# Varying a nanobody against imidazoleglycerol-phosphate dehydratase

The nanobody covers a stretch of β-sheet on imidazoleglycerol-phosphate dehydratase from an Actinomycetes bacterium. This surface combines small alanines and larger hydrophobic side chains with a histidine and several charged residues. Every structure described here is computed, and the effect of each edit is inferred from the modelled interface rather than measured.

Target sequence: MDRTQTGVRVALAAQGSANVATGLTVLDHLVNELARSGGFKVALEVAPDSPDEAVAAAGNALGVAFRDRLAPPASGIGWALAPAAEALAAAALERDDDARLVTNVDFSGQRVGGLNTDVTSRFLRELAEAASLNLHVRLLEGTDPQHVLTAIFKAVGAALGQACRLAPPSEEEGT

Starting nanobody, 113 residues: QVQLQESGGGLVQAGGSLRLSCAASGNIRLLLFMGWYRQAPGKEREFVAAISFGGNAAYADSVKGRFTISRDNAKNTVYLQMNSLKPEDTAVYYCASIIGDYWGQGTQVTVSS

In silico complex, binder last:
């Protein structure tokens, strides 16, 4: 009997969208925000026994899928600012075999709409490790925890969108 | 690994303008997001504006429409154009490397009534 059935697909898209089923409604929403801001069409389904297993499976699956999209000729580097209401977050990332999540955000703060915020930090760590990313997340402003998480996922999504695409050609070589 | 030097502060009357500059050097990865913060006497340091290497900018609500952040990536210099200044804008303004958590020494802005 299969332990975890994980279906994942990530494709570049002009309009981002996601069809996500992790069993964690807030995480599904956050992945959708990531997909929209990065211009990805994401399909993700996991069926694990617990929230921790669902988070790890989702992060790992998306990370593996993004790893393929980050490979050359994609630029492999991205950075973005993103707001959600009063919250403002910055994300920067690059391909790096020494994968990590570096952040000033205290994810040990408790609940956001029933979601343990520690769960979202675990998702981001699993994503970075599986995608071979040096991922940095900085919160610049924000008071409402749901707005903070939304801004973070939007910024990460936009940075991934940049990193998974070709660098724009230089139009002014002599400037 | 990053050095930041602010300039352009001074005394100005309410309604006036000032332009702050921040010369930055060091690891380019730490300069991807640059910002301005300020600290008024007796208050905690607060966010003013940030700009990405690509030119995307964000502002605190208290300065939107009055302040403009910009950068010249060839010179590694960040600017804060401050218009329609109010006495409540009086503070020491700090340039920051947001990813690296590096700060300049600050430049005083004083707005008289």

Residues are numbered sequentially along each chain, without an antibody numbering scheme. In the starting model, all three of the binder's complementarity-determining regions (CDRs) meet the target. Binder Leu32 and Phe33 in CDR1 and Phe53 in CDR2 gather around target Trp79. Binder Ala58 and the framework residue Phe47 lie against target Leu88, while Ile98 and Ile99 in CDR3 cover target Ala92, His136, Arg138 and Leu140. Salt bridges join binder Arg29 to target Glu94 and binder Asp101 to target Arg138. Each variant is made from the working design, the best so far, and compared with it.

Variant 1. The edit Gly54Asn, in CDR2, reduces predicted binding. The binder's glycine only grazes target Trp79, and with asparagine in its place the model finds no reliable binding arrangement. Asparagine adds a neutral amide and restricts a flexible backbone position, but without a dependable structure the loss cannot be traced to either change. The starting sequence remains the working design.

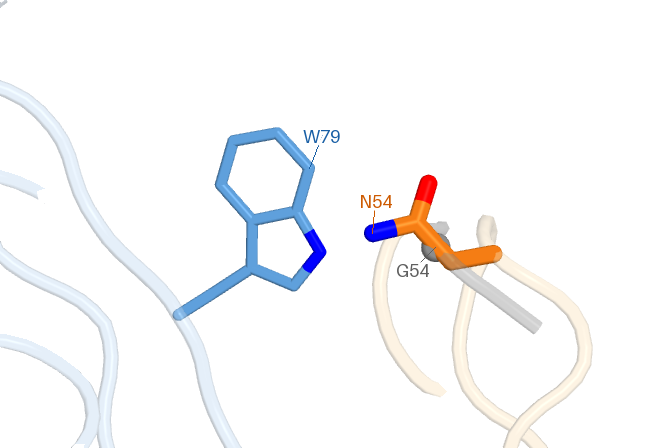
Gly54Asn is shown beside target Trp79, with the old side chain in gray, the new one in orange and target residues in blue. The close-ups each come from a single predicted structure, whose polar contacts are dashed; the text goes by what most predictions agree on, which may be fewer bonds.

Variant 2. With Phe53His, also in CDR2, predicted binding is much weaker. The binder's phenylalanine rests against target Trp79, whereas the histidine variant cannot be placed on the target with confidence. Histidine keeps a flat ring but is considerably more polar, and burying its nitrogens without partners is costly. The result suggests that this contact needs a hydrophobic surface. Phe53 stays.

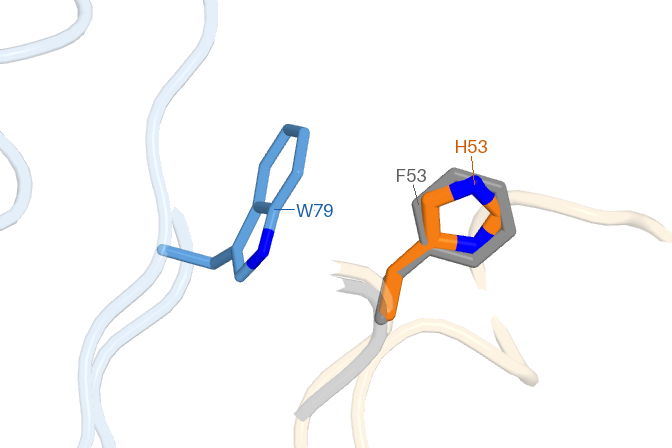
Phe53His is shown with target Trp79.

Variant 3. This variant combines Arg29Ser in CDR1 with Asn56Phe in CDR2, and it underperforms in silico. In the working design, binder Arg29 lies against target Ile77 and Glu94 and pairs with the glutamate's charge, while binder Asn56 only brushes target Leu81. The variant yields no trustworthy complex. Serine may be too short to replace the arginine's contacts, or phenylalanine may be awkward near Leu81. The two effects cannot be separated, and neither edit is kept.

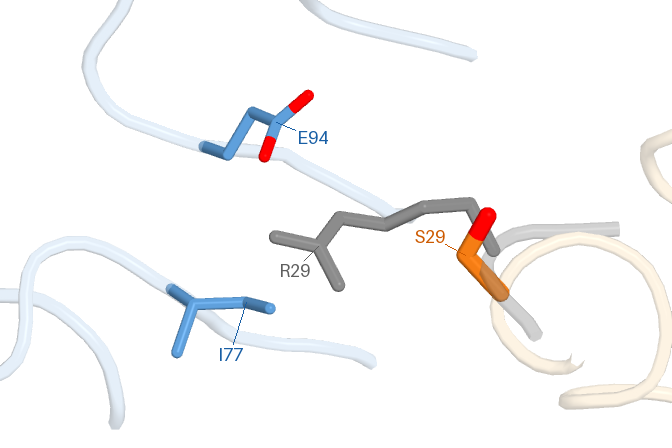
Arg29Ser is shown with target Ile77 and Glu94.

Variant 4. Gly54Asp improves predicted binding. Where the binder's glycine made only glancing contact, aspartate forms a hydrogen bond to target Trp79. Tryptophan is largely hydrophobic, but its ring NH can donate a hydrogen bond, and a carboxylate is a good acceptor. Asparagine, of almost the same size, lowered predicted binding here, so the charged acceptor probably matters more than the added bulk. Asp54 enters the working design.

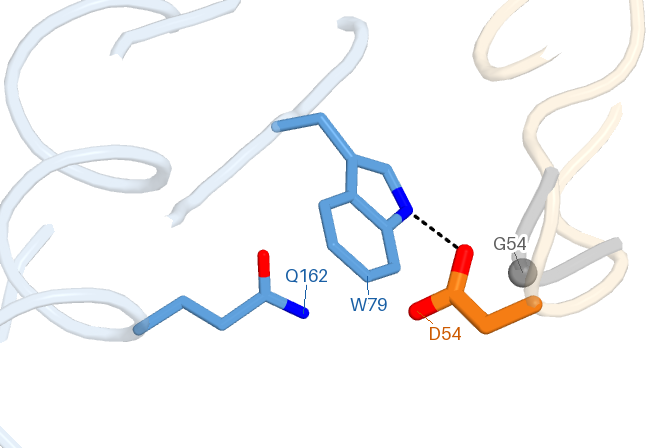
Gly54Asp is shown with target Trp79 and Gln162.

Variant 5. Predicted binding is essentially unchanged by Ser52Thr in CDR2. The binder's serine sits at the fringe of target Trp79 and Leu81, and threonine, with its extra methyl group, fits more closely against both. There is apparently room for a slightly larger residue, although the closer contact brings no clear benefit. The working design keeps Ser52.

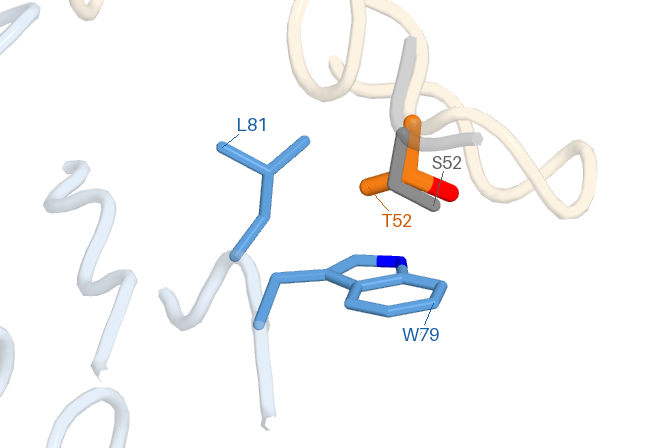
Ser52Thr is shown with target Trp79 and Leu81.

Variant 6. The CDR3 edit Asp101Gly greatly reduces predicted binding. The binder's aspartate forms a salt bridge with target Arg138, and the glycine variant has no well-defined placement on the target. Glycine removes the negative charge and may also loosen the loop that carries binder Ile98 and Ile99. Either could explain why this version of the interface depends on the aspartate. Asp101 is retained.

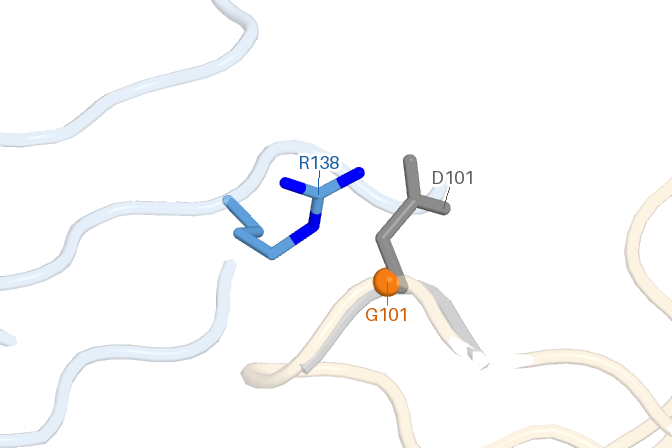
Asp101Gly is shown with target Arg138.

Variant 7. A variant carrying Arg29Phe in CDR1 outperforms the working design in silico by a wide margin. The binder's arginine contacts target Glu94 and forms a salt bridge with it. Phenylalanine gives up that charge pairing but stays against Glu94 and also covers target Ala92, Leu93 and His136. An exposed salt bridge often contributes little, because water already solvates both charges well. A rigid ring spread over the sheet probably gains more by burying nonpolar surface. Phe29 joins Asp54 in the working design.

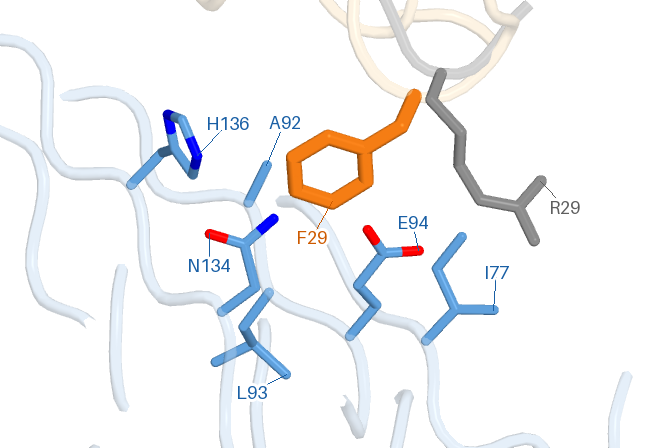
Arg29Phe is shown with target Ile77, Ala92, Leu93, Glu94, Asn134 and His136.

Variant 8. When Phe33Ile in CDR1 and Phe53Tyr in CDR2 are made together, predicted binding is stronger. Binder Ile33 keeps the phenylalanine's contacts with target Trp79, Ala80, Leu81 and Ala90, losing the one with Ala91. Binder Tyr53 rests on Trp79 as its predecessor did. Two unedited binder residues also gain contacts, Leu32 with target Ile77 and Ala50 with target Leu81. A smaller side chain at position 33 may let its neighbours settle closer to the sheet, but this comparison alone cannot divide the credit. Both edits are carried forward.

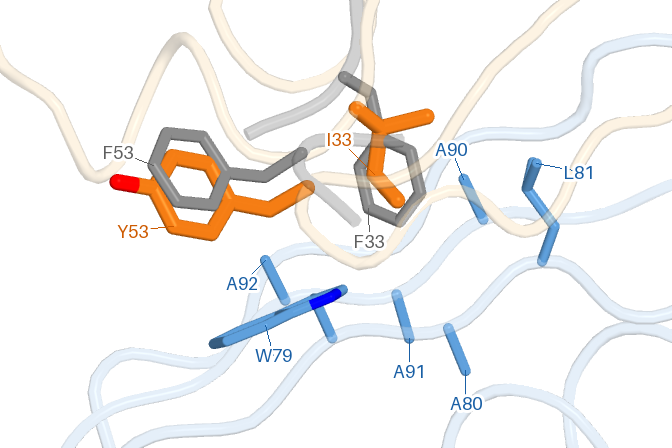
Phe33Ile and Phe53Tyr are shown with target Trp79, Ala80, Leu81, Ala90, Ala91 and Ala92.

Variant 9. Phe29Arg restores the original CDR1 residue, and predicted binding is reduced. The binder's arginine recovers its salt bridge with target Glu94 and touches Ile77, but the ring's contacts with Ala92, Leu93 and His136 disappear. Elsewhere, binder Leu32 loses contact with target Ile77, and binder Asp54 fits less closely against target Trp79. Phenylalanine is thus preferred in two sequence backgrounds, which supports the inference that covering this patch is worth more than pairing with its charge. Phe29 stays.

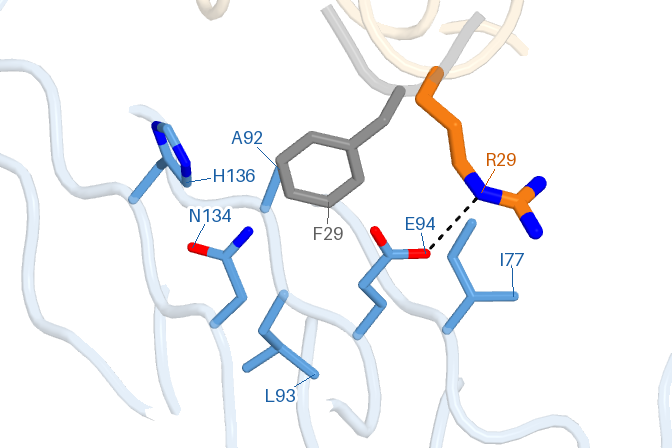
Phe29Arg is shown with target Ile77, Ala92, Leu93, Glu94, Asn134 and His136.

Variant 10. With Asp54Ala in CDR2, predicted binding becomes far weaker. In the working design, the binder's aspartate both lies against target Trp79 and hydrogen-bonds to it. Alanine's methyl group cannot accept a hydrogen bond, and the model no longer settles on a credible complex. Together with the results for glycine and asparagine, this points to a specific role for the carboxylate. Asp54 is kept.

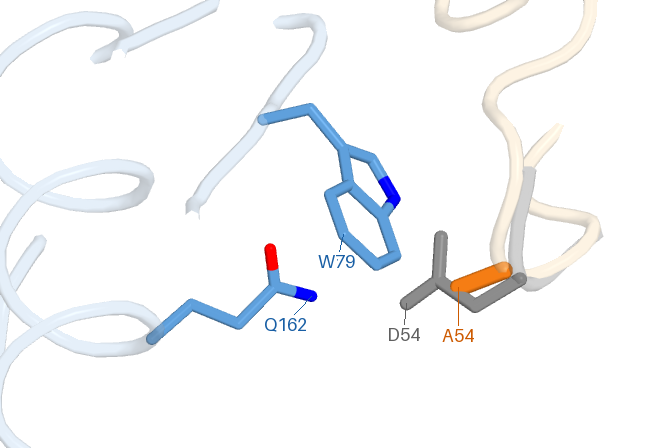
Asp54Ala is shown with target Trp79 and Gln162, with the variant superimposed on the earlier design's pose.

Variant 11. Tyr53Leu, in CDR2, leaves predicted binding about the same. The binder's leucine sits against target Trp79 just as tyrosine does, so neither an aromatic ring nor a hydroxyl group seems necessary. Read alongside the histidine variant, this suggests that the position mainly needs a sizeable hydrophobic side chain. With no clear gain, the working design retains Tyr53.

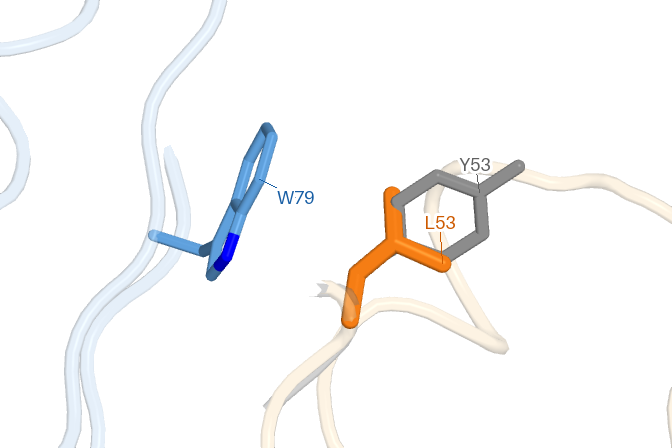
Tyr53Leu is shown with target Trp79.

Variant 12. The pair Tyr53Phe in CDR2 and Asp101Gly in CDR3 performs on a par with the working design in silico. Binder Phe53 maintains the contact with target Trp79. Binder Gly101 loses the salt bridge and close contact with target Arg138, which it now only skims. The same glycine edit was very costly in variant 6, before Phe29 and Ile33 were present. The remodelled CDR1 contacts may now hold the binder well enough to spare the bridge, although the accompanying edit makes this comparison imperfect. Neither edit is adopted.

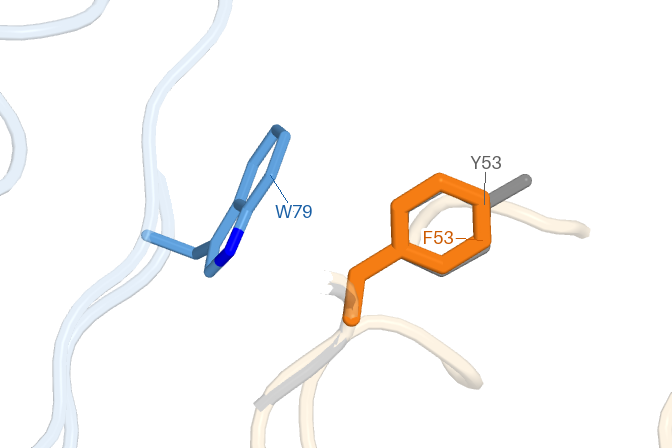
Tyr53Phe is shown with target Trp79.

Variant 13. The CDR2 edit Ile51Met makes no appreciable difference to predicted binding. The binder's isoleucine and methionine both make only marginal contact with target Leu81, so exchanging one hydrophobic side chain for the other alters little at the interface. Binder Asp54 gains a hydrogen bond to target Gln162, on a nearby helix, but this brings no overall advantage. Ile51 remains.

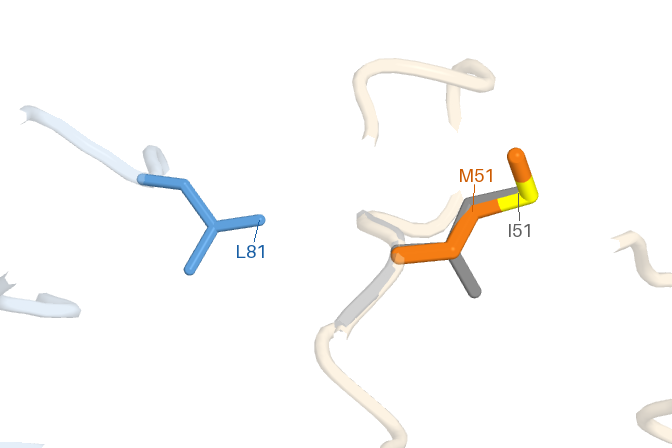
Ile51Met is shown with target Leu81.

Variant 14. Asp54Gln, in CDR2, underperforms badly in silico. The aspartate's hydrogen bond and close fit to target Trp79 are lost, the nanobody shifts on the target, and its glutamine instead hydrogen-bonds to the backbone of target Val8. Glutamine is longer than aspartate and uncharged, so it probably cannot reproduce the original interaction. A new hydrogen bond in a displaced complex need not make up for the one it replaces. The working design keeps Asp54.

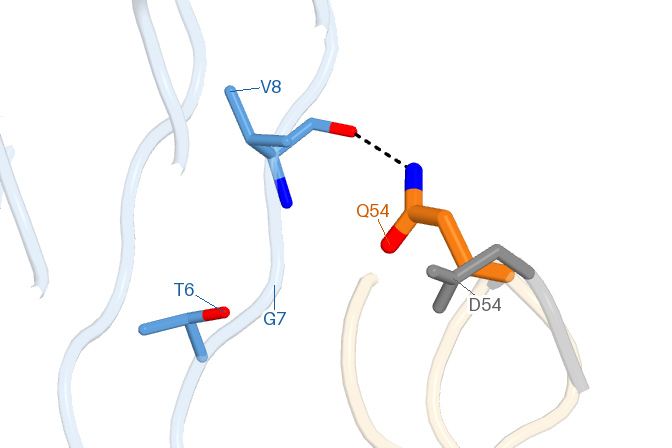
Asp54Gln is shown with target Thr6, Gly7 and Val8, with the old binder superimposed on the new pose.

Variant 15. With Tyr53Phe alone, predicted binding is effectively unchanged. Either ring on the binder lies against target Trp79, so the tyrosine hydroxyl appears to add little. This reversal also separates the edits of variant 8, implying that Phe33Ile supplies most of that gain. It likewise supports the reading that Asp101Gly is tolerated in variant 12, with no compensation from position 53. Tyr53 stays in the working design.

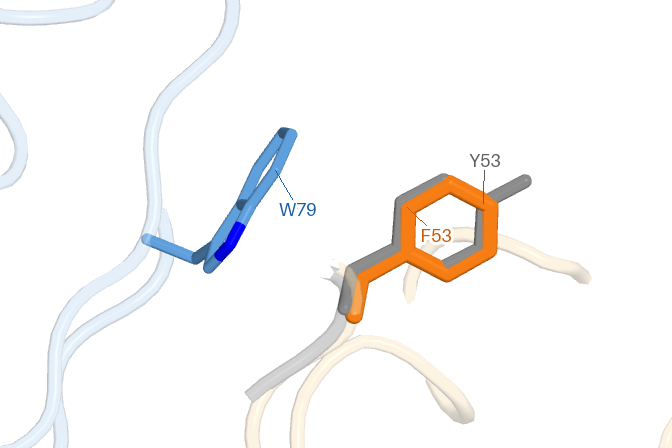
Tyr53Phe is shown with target Trp79.

The best design overall is variant 8, which carries Arg29Phe, Phe33Ile, Phe53Tyr and Gly54Asp. Its interface is modelled with confidence, and its predicted binding is much stronger than that of the starting nanobody.

Final sequence: QVQLQESGGGLVQAGGSLRLSCAASGNIFLLLIMGWYRQAPGKEREFVAAISYDGNAAYADSVKGRFTISRDNAKNTVYLQMNSLKPEDTAVYYCASIIGDYWGQGTQVTVSS

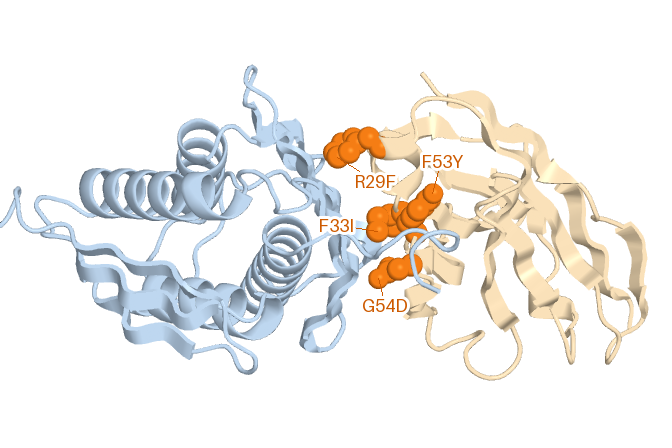
The whole final complex is shown with the target in pale blue, the binder in pale orange and the side chains that differ from the start as orange spheres.

For this target, the predictions favor broad hydrophobic coverage of the sheet, with a well-placed acceptor beside target Trp79. Binder position 29 does best with phenylalanine spread across target Ala92, Leu93, Glu94 and His136. At position 33, over target Trp79, Ala80, Leu81 and Ala90, the more compact isoleucine is preferred to phenylalanine. Position 53 accepts phenylalanine, tyrosine or leucine against Trp79, whereas position 54 favors aspartate over every alternative tried.

Binder Leu32, Phe47, Ala50, Ala58, Ile98 and Ile99 complete the modelled hydrophobic surface, although none is varied here. The salt bridge from binder Asp101 to target Arg138 is worth keeping, though it appears dispensable once CDR1 is improved. Conservative edits at binder positions 51 and 52 offer little. The predictions argue against histidine at position 53, against alanine or a neutral amide at position 54, and against giving up the ring at position 29 to gain a salt bridge.